Target: haloacid dehalogenase from a Parcubacteria group bacterium (the sequence may be one domain of it).

Target sequence: MVKIIIWDFMRTLYDPDHRKMMPFAKKAVKSAEIKGYTNILVSKNTKDKVGLDTVEILKASGMDKMFASILINDQKDEGIFQKIVDDYKPILSQSYVVSDRAATDIWLGKKFGLRTIWYRNGKFKDELAEEGYEPEVTVVSLKAVAEII

Starting binder, the first "best design so far": NEEKEEQEEREKALLKRVKAIWRSQGGIPSVLGLAIKDGLFFIKRKDNLQILKVPASSSPAAVDEFLAHVDQVFENIRLADQQ

Co-folded model of the target and the binder:
């Protein structure tokens, strides 16, 4: 019986516009590990301007070993979330999804019965949640995630 | 250095074991590539890549737990492919 936290990558942990990790990203993931969460990363299959993929970016930041699983897909859809649930069989009511995308990853988290933390920052800060799929918690800094989980 | 070479040898041996598990599941056709590099295990399929953390410890218990998880992951892929 495990509790998990699913982290979105682009614009959640990594700032592609400035090519650096978001403030407090590494600390937030480490705090989840210390609190007994299994950390899982979901990422779209993309490279930055200098040709680094998600794994290479994580390695450069010392974060590549901070996740039990990293799932890189062309699309972040129901299938990726179903796979995570099948692989880990988590306690959903004690598990979280963290993302900057209210209409996609947060929506999927709500659909699967995960707790949801919307990182309201940057490009998608005004994205609307579908009625009935509103994020449980909204934060403007990843620093706050450790206090919520 | 000697630690890097020891890690590479352990990873080669471990890769053989995970490939044996893949074969025991019938050689799951959707799994296009399996690799272990720098403490990470890569499972490549057509439109996705799943990466699992390899145990830092070479203890038999840590390795057995990892291999049991790999077996479960492959079984889940095989069952999903039947959809």
């Amino acid at each position: 019986m495990v509790k998990i936290i699913i982290w979105d990558f682009m614009r959640t942990l990594y700032d592609p516009d400035h090519r650096k990790m978001m403030p407090f990203a590494k600390k937030a993931v480490k705090s989840a590990e210390i609190k007994g969460y299994t950390n899982i990363l979901v990422s779209k299959n993309t490279k930055d301007k200098v040709g680094l993929d998600t794994v290479e970016i994580l390695k450069a930041s010392g974060m590549d070993k901070m996740f039990a699983s990293i799932l890189i897909n062309d699309q972040k859809d129901e299938g990726i979330f179903q796979k995570i649930v099948d692989d880990y069989k988590p306690i959903l009511s004690q598990s979280y999804v963290v993302s900057d995308r209210a209409a996609t990853d947060i929506w999927l988290g709500k659909k699967f019965g995960l707790r949801t933390i919307w990182y309201r920052n940057g490009k998608f800060k005004d994205e609307l949640a579908e009625e009935g799929y509103e994020p449980e918690v909204t934060v403007v800094s990843l620093k706050a995630v450790a206090e919520i989980i | 250095n000697e630690e890097k070479e020891e890690q590479e040898e352990r990873e080669k041996a471990l890769l053989k074991r995970v490939k044996a598990i893949w074969r025991s599941q019938g050689g799951i056709p959707s799994v296009l590539g399996l690799a272990i590099k720098d403490g990470l295990f890569f499972i490549k399929r057509k439109d996705n890549l799943q990466i699992l953390k390899v145990p830092a410890s070479s203890s038999p218990a840590a390795v057995d737990e990892f291999l049991a998880h790999v077996d479960q992951v492959f079984e889940n892929i095989r069952l999903a492919d039947q959809q």

Every structure and every verdict on binding below comes from computation, not from a laboratory measurement.

## G39Q + I51L

Q: I would appreciate it if you could let me know whether the G39Q + I51L substitution tends to improve or spoil binding to the target.

A: Seems to do neither; predicted binding is about the same, so the starting design stays the best so far. In a binder loop, Q39 now rests on the target's K65, which G39 hardly reached. On strand 3, L51 keeps I51's backbone pairing with the target's I70 and adds contact with V55. But the binder's D38 and L40 lose their contacts with K65, so gains and losses may roughly cancel.

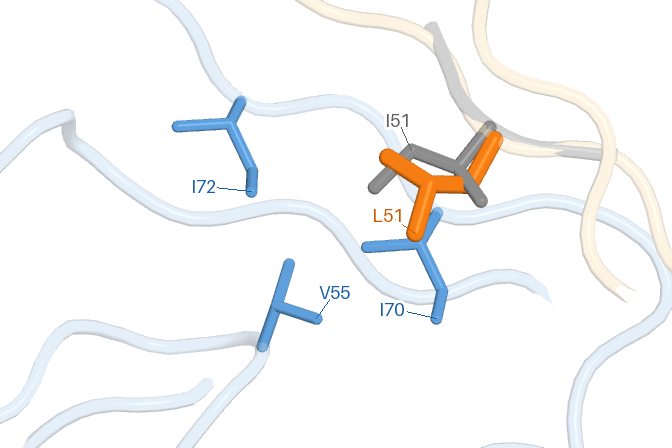
Close-up of I51L, with the old side chain gray, the new one orange and the target's V55, I70 and I72 blue. Dashes in these pictures mark polar contacts in a single prediction; the description keeps to bonds found in a majority of the models.

## L49M + V73W

Q: How is the thermodynamic favourability of binding affected by L49M + V73W?

A: It goes down, by prediction, and neither mutation is kept. On strand 3, M49 still pairs through its backbone with the target's I72 but loses L49's side-chain packing there. On helix 2, W73 gains contact with D87 and Y88, while neighbouring H69 loses Y88 and N76 loses its hydrogen bond to D86's backbone. The large tryptophan may be crowding its neighbours, though the two mutations can't be separated.

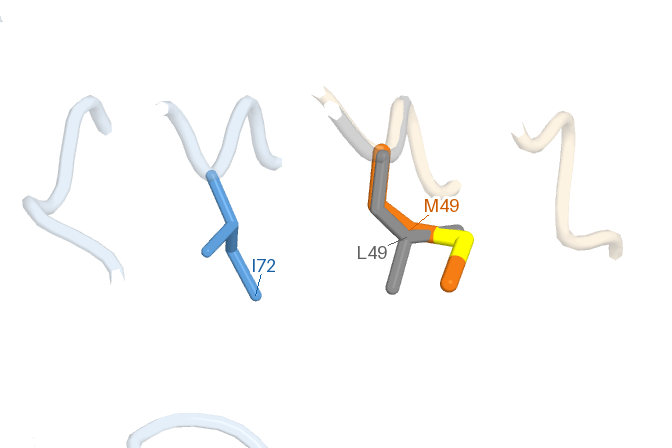
Close-up of L49M beside the target's I72.

## L49I + I51D

Q: How would you describe the impact of L49I + I51D on binding?

A: Negative, most likely, and strongly so in the prediction; the starting design remains the best. Both residues sit on strand 3, where L49 packs against the target's I72 and I51 against I70. The model finds no trustworthy placement for this variant, so there are no new contacts to compare. A likely reason is D51, which puts a negative charge where an oily side chain met an oily isoleucine.

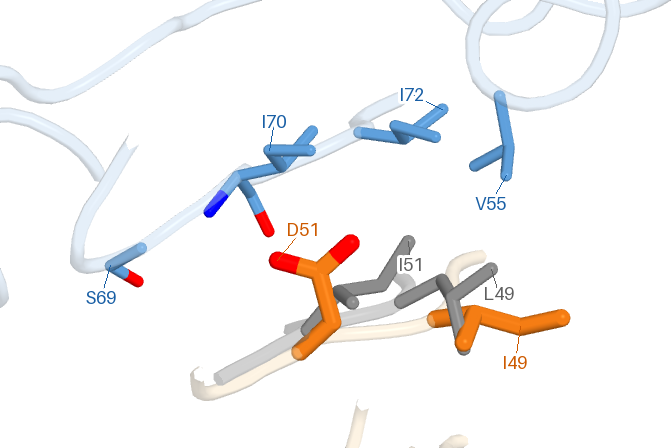
I51D and L49I laid onto the earlier design's pose, with the target's V55, S69, I70 and I72.

## L49F + V73D

Q: Comment on whether L49F + V73D favours or disfavours binding to the target.

A: It disfavours binding, by a wide margin in the prediction, and is not carried forward. L49 packs on the target's I72 from strand 3; V73, on helix 2, only grazes K83 and D87. Again the modelled complex is too uncertain to read contacts from. F49 may be too bulky for leucine's place, and D73 brings a negative charge near the acidic D87; either or both could matter.

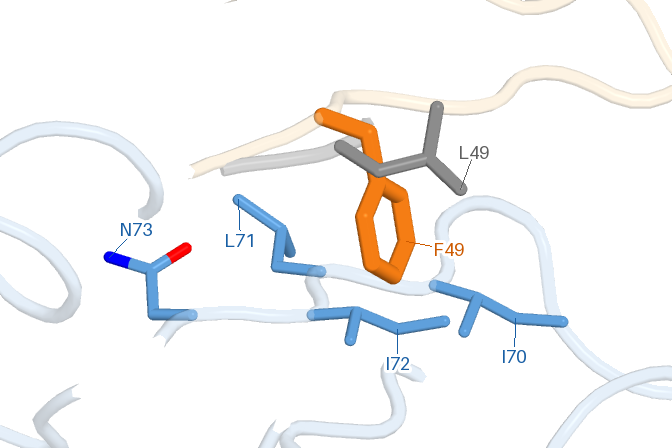
L49F laid onto the earlier design's pose, with the target's I70, L71, I72 and N73.

## I51M + Q72F

Q: Can the I51M + Q72F variant out-bind the running best?

A: No, it falls far short in the prediction, and the starting design stays in place. Yet contacts are gained: M51 on strand 3 reaches the target's V55 and I72 as well as I70, and F72 on helix 2 packs on D87. Meanwhile the binder's Q50 loses its hydrogen bond to D87, and K53 loses its backbone pairing with A68. Oily F72 beside a charged aspartate looks like a poor trade for that polar bond.

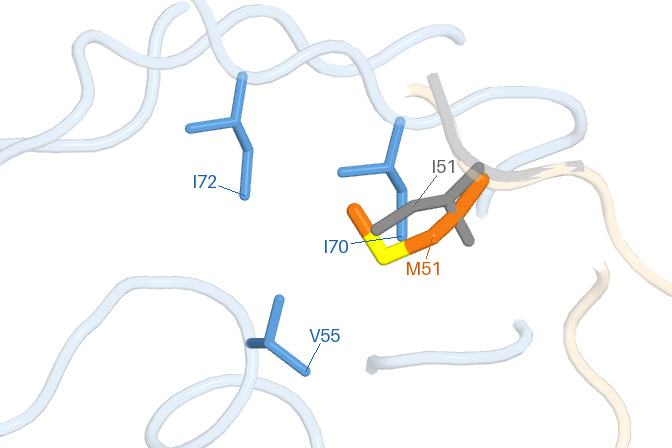
Close-up of I51M with the target's V55, I70 and I72.

## Q50T + I51L

Q: I would appreciate it if you could let me know whether the Q50T + I51L substitution tends to improve or spoil binding to the target.

A: It tends to spoil it, and the predicted loss is large; the best design so far is unchanged. On strand 3, Q50 hydrogen-bonds to the target's S69, K83 and D87 and packs on L71 and K83. No dependable pose emerges for the variant. I51L was roughly neutral alongside G39Q, so suspicion falls on Q50T: threonine is shorter and probably can't reach all those partners. That is a hint, not proof.

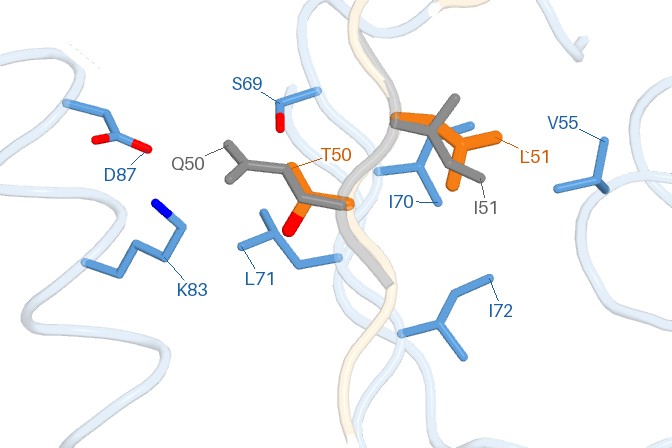
Q50T and I51L laid onto the earlier design's pose, with the target's V55, S69, I70, L71, I72, K83 and D87.

## L40A + I51M

Q: How is the thermodynamic favourability of binding affected by L40A + I51M?

A: It goes down, and far down, in the prediction, so both mutations are dropped. L40, on strand 2, packs on the target's K65, and I51, on strand 3, packs on I70. The variant's pose is too unsure to show what replaces those contacts. Alanine's small side chain would probably leave K65 less well covered, but M51 may share the blame.

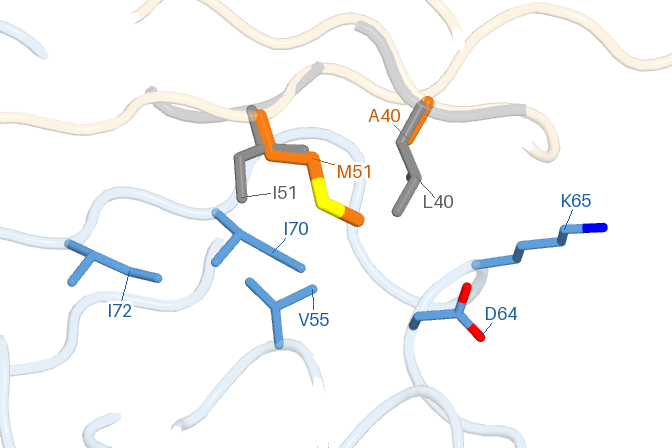
Close-up of I51M and L40A with the target's V55, D64, K65, I70 and I72.

## G39D + H69Y

Q: How would you describe the impact of G39D + H69Y on binding?

A: Negative, most likely; predicted binding is worse and the starting design is retained. Loop residue D39 now packs on the target's K65, and on helix 2, Y69 swaps H69's packing on Y88 for a hydrogen bond. But the binder's K53 loses both its side-chain hydrogen bond to K65's backbone and its backbone pairing with A68. Those losses on strand 3 may outweigh the new contacts.

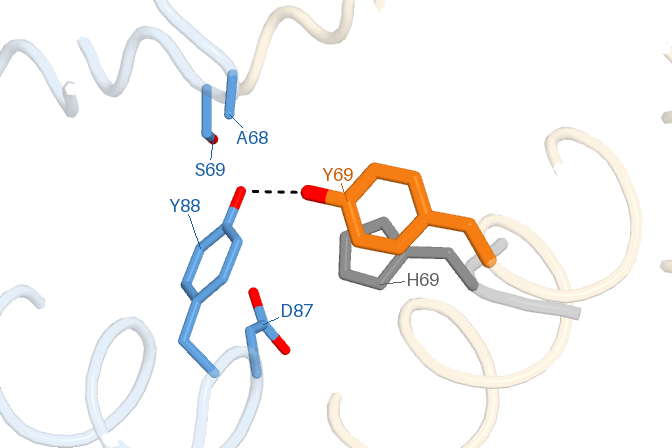
Close-up of H69Y with the target's A68, S69, D87 and Y88.

## L49Y + I51H

Q: Comment on whether L49Y + I51H favours or disfavours binding to the target.

A: It disfavours binding, heavily so by prediction, and nothing is carried forward. These are the two strand 3 side chains that pack on the target's I72 and I70. The model can't place the variant with any assurance. Both replacements are more polar than what they replace, which probably suits this oily patch badly, though which one does more harm is unknown.

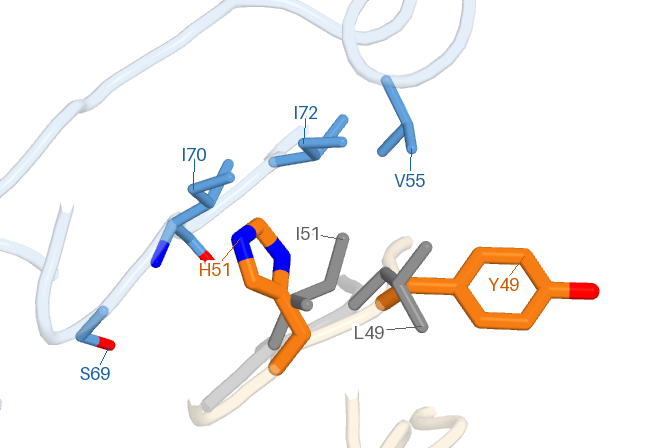
I51H and L49Y laid onto the earlier design's pose, with the target's V55, S69, I70 and I72.

## L40F + L49Q

Q: Can the L40F + L49Q variant out-bind the running best?

A: No, it falls well short in the prediction, and the starting design still leads. L40 packs on the target's K65 from strand 2, and L49 on I72 from strand 3. With no reliable pose, the new contacts stay unknown. Q49 puts a polar group against an oily isoleucine, a plausible cause, but the larger F40 can't be cleared.

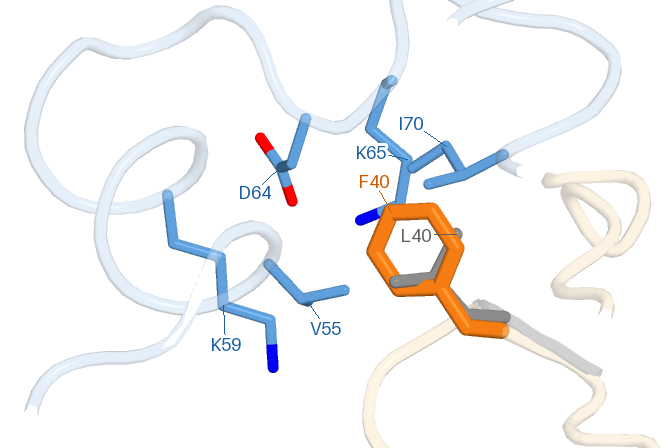
Close-up of L40F with the target's V55, K59, D64, K65 and I70.

## D38G + V73A

Q: I would appreciate it if you could let me know whether the D38G + V73A substitution tends to improve or spoil binding to the target.

A: It tends to spoil it, with a large predicted loss, so the best design so far keeps D38 and V73. Loop residue D38 forms a salt bridge with the target's K59. G38 has no side chain to do so, and offers K59 only a backbone hydrogen bond. Helix 2's A73 barely meets K83. Elsewhere, Q50 loses S69, K53 loses A68 and H69 loses Y88. The missing charge pair is a likely contributor.

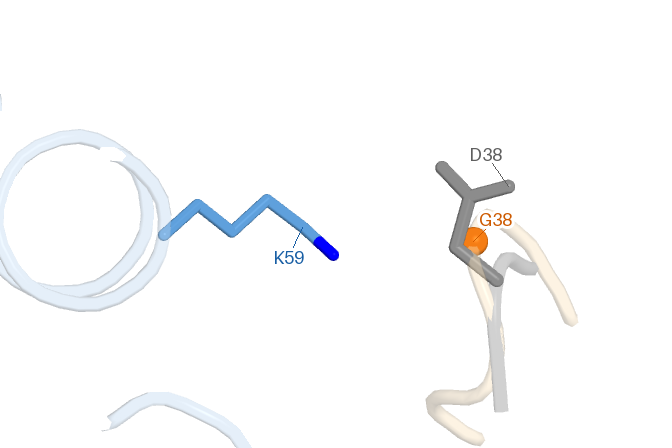
Close-up of D38G with the target's K59.

## F42Y + H69F

Q: How is the thermodynamic favourability of binding affected by F42Y + H69F?

A: It goes up, by prediction, and this variant becomes the best design so far, carrying Y42 and F69 forward. On helix 2, F69 packs on the target's D87 as well as Y88, where H69 had only Y88. Nearby Q72 gains a side-chain hydrogen bond to D87's backbone. Y42, on strand 2, touches V55 and K59 only lightly. Phenylalanine against the aromatic Y88 is a reasonable explanation, but Y42's share is unresolved.

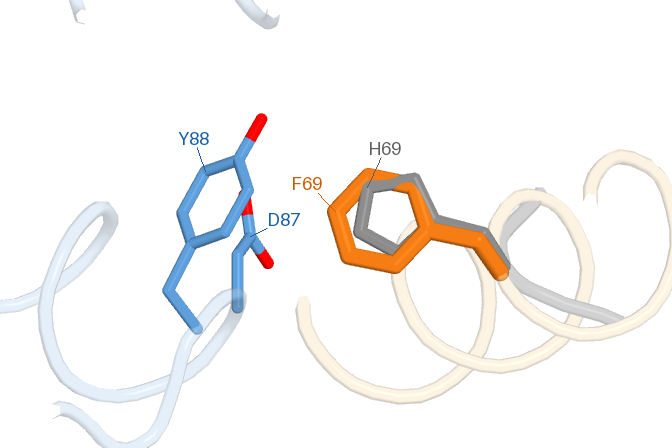
Close-up of H69F with the target's D87 and Y88.

## L52M + N76D

Q: How would you describe the impact of L52M + N76D on binding?

A: Negative, most likely, and severe in the prediction; the design with Y42 and F69 stays the best. On strand 3, M52 packs on the target's S69 just as L52 did. On helix 2, N76 had bonded to D86's backbone and to D87; D76 bonds to D87's backbone instead, and sits close to that residue's like charge. Repulsion there is a likely cost. K53 also loses its hydrogen bonds to K65 and A68.

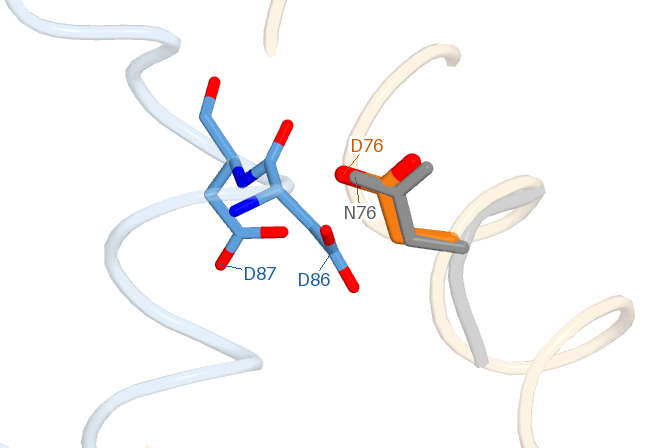
Close-up of N76D with the target's D86 and D87.

## D47W + I51F

Q: Comment on whether D47W + I51F favours or disfavours binding to the target.

A: It disfavours binding, according to the prediction, and neither mutation is kept. Loop residue W47 holds D47's backbone pairing with the target's D74, packs on it, and removes a like charge. F51, on strand 3, keeps its pairing with I70 and adds V55. On paper that's all gain, so the contacts don't explain the result.

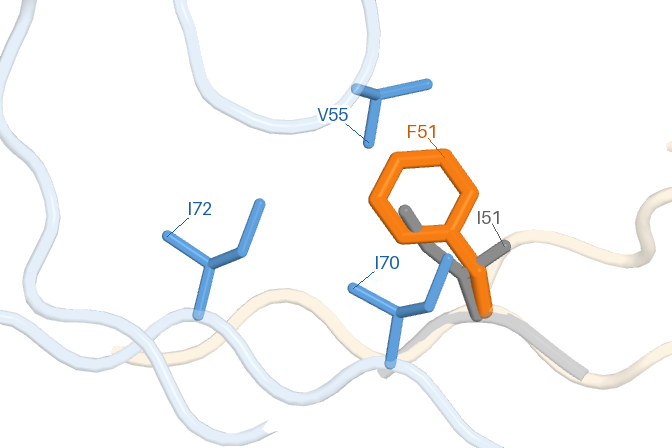
Close-up of I51F with the target's V55, I70 and I72.

## L40P + Q72E

Q: Can the L40P + Q72E variant out-bind the running best?

A: No, it falls short in the prediction, and the best design so far is unchanged. Helix 2's E72 forms a salt bridge with the target's K89 but gives up Q72's hydrogen bond to D87's backbone. On strand 2, P40 has no lasting contact with the target, and D38 and K53 also lose contacts with K65. The weakened hold on K65 may cost more than the new charge pair returns.

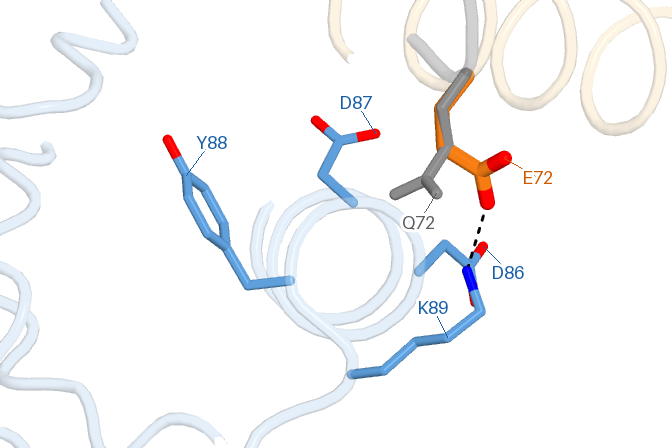
Close-up of Q72E with the target's D86, D87, Y88 and K89.

## L49M + I51Y

Q: I would appreciate it if you could let me know whether the L49M + I51Y substitution tends to improve or spoil binding to the target.

A: It tends to spoil it, by prediction, so L49 and I51 both stay. The strand 3 contacts look intact: M49 still pairs with and packs on the target's I72, while Y51 keeps I70 and adds V55 and I72. Nothing in these contacts accounts for the loss. More touching, evidently, needn't mean better predicted binding.

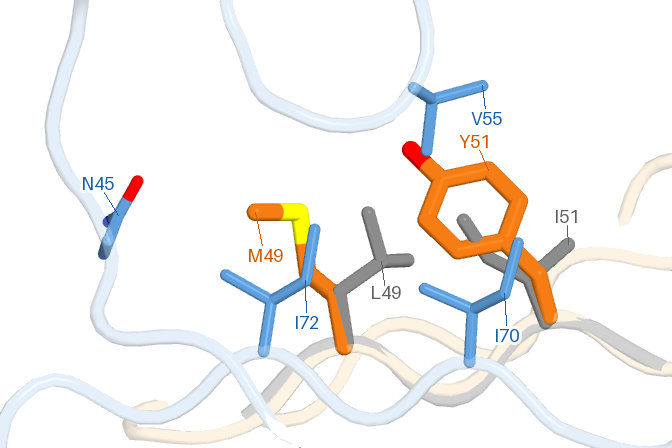
Close-up of I51Y and L49M with the target's N45, V55, I70 and I72.

## L40T + K53G

Q: How is the thermodynamic favourability of binding affected by L40T + K53G?

A: It goes down steeply in the prediction, and the best design so far holds its place. On strand 3, K53's side chain hydrogen-bonds to the backbone of the target's K65 and packs on it, while its backbone pairs with A68. L40 packs on K65 from strand 2. The variant yields no firm pose, but G53 has no side chain to make K53's contacts, a likely part of the loss.

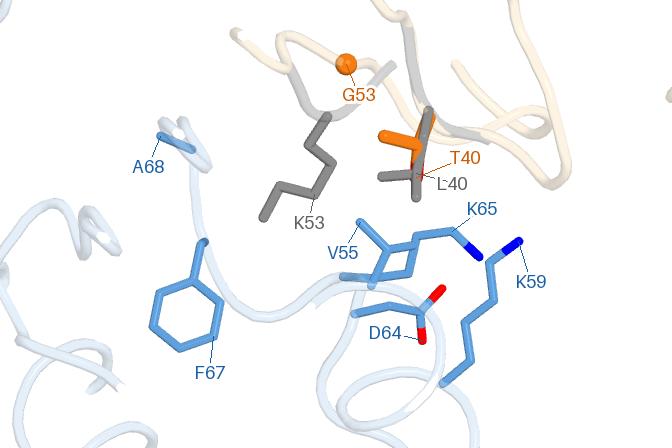
K53G and L40T laid onto the earlier design's pose, with the target's V55, K59, D64, K65, F67 and A68.

## N48Q + S58P

Q: How would you describe the impact of N48Q + S58P on binding?

A: Positive, most likely; predicted binding improves, and Q48 and P58 join Y42 and F69 in the new best design. At the start of strand 3, N48 packs on the target's N73 and hydrogen-bonds to it. Q48 does both and also packs on L71 and K83, plausibly because its side chain is longer. Loop residue 58 has no steady target contact before or after, so any effect of P58 would be indirect.

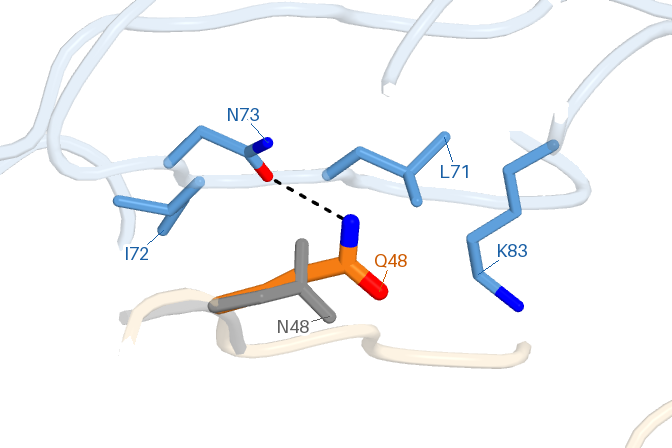
Close-up of N48Q with the target's L71, I72, N73 and K83.

## L40A + Q50T

Q: Comment on whether L40A + Q50T favours or disfavours binding to the target.

A: It disfavours binding, by prediction, and the best design so far keeps L40 and Q50. On strand 3, T50 packs only on the target's K83; Q50's hydrogen bonds to S69, K83 and D87 are gone, as is its packing on L71. L40 was touching K59, D64 and K65 only lightly, and A40 makes no lasting contact. Losing Q50's polar network is the likelier cause, though L40A may add to it.

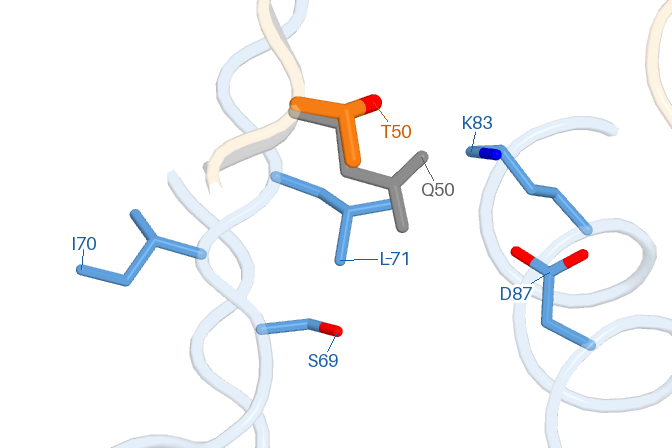
Close-up of Q50T with the target's S69, I70, L71, K83 and D87.

## The final design

The overall best is the starting binder plus F42Y, H69F, N48Q and S58P, and its predicted binding is far better than the start's.

Final binder sequence: NEEKEEQEEREKALLKRVKAIWRSQGGIPSVLGLAIKDGLFYIKRKDQLQILKVPASPSPAAVDEFLAFVDQVFENIRLADQQ

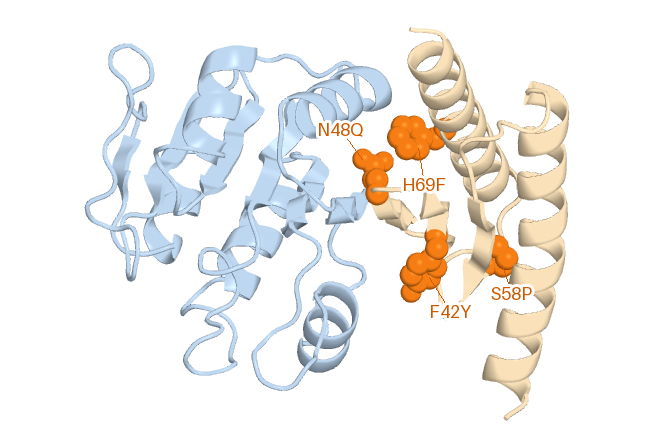
The whole final complex, with the target pale blue, the binder pale orange and the side chains that differ from the start shown as orange spheres.

## What this target wants from a binder

The predictions favor a binder whose strand 3 lines up with the target's exposed strand, S69 to N73, with helix 2 covering D86 to Y88.

On strand 3, positions 49 and 51 want modest oily side chains against I72 and I70. Leucine and isoleucine were never bettered there. Polar, charged and aromatic replacements all came in losing pairs, and leucine at 51 was neutral once. Between them, position 50 wants a glutamine that can reach S69, K83 and D87; threonine lost both times. Position 48 seems to prefer glutamine to asparagine, and K53 looks worth keeping for its hold on K65.

At the edge, leucine at 40 is the safest choice seen, and D38 is best left alone, though neither was tested by itself. On helix 2, phenylalanine at 69 suits Y88, while asparagine at 76 bonds to the D86 and D87 region without adding charge.

What to avoid, on this evidence, is extra negative charge near D86 and D87, short side chains where a long one makes hydrogen bonds, and bulk added only to gain contact. Because every variant changed two positions, these are leanings to test, not settled rules.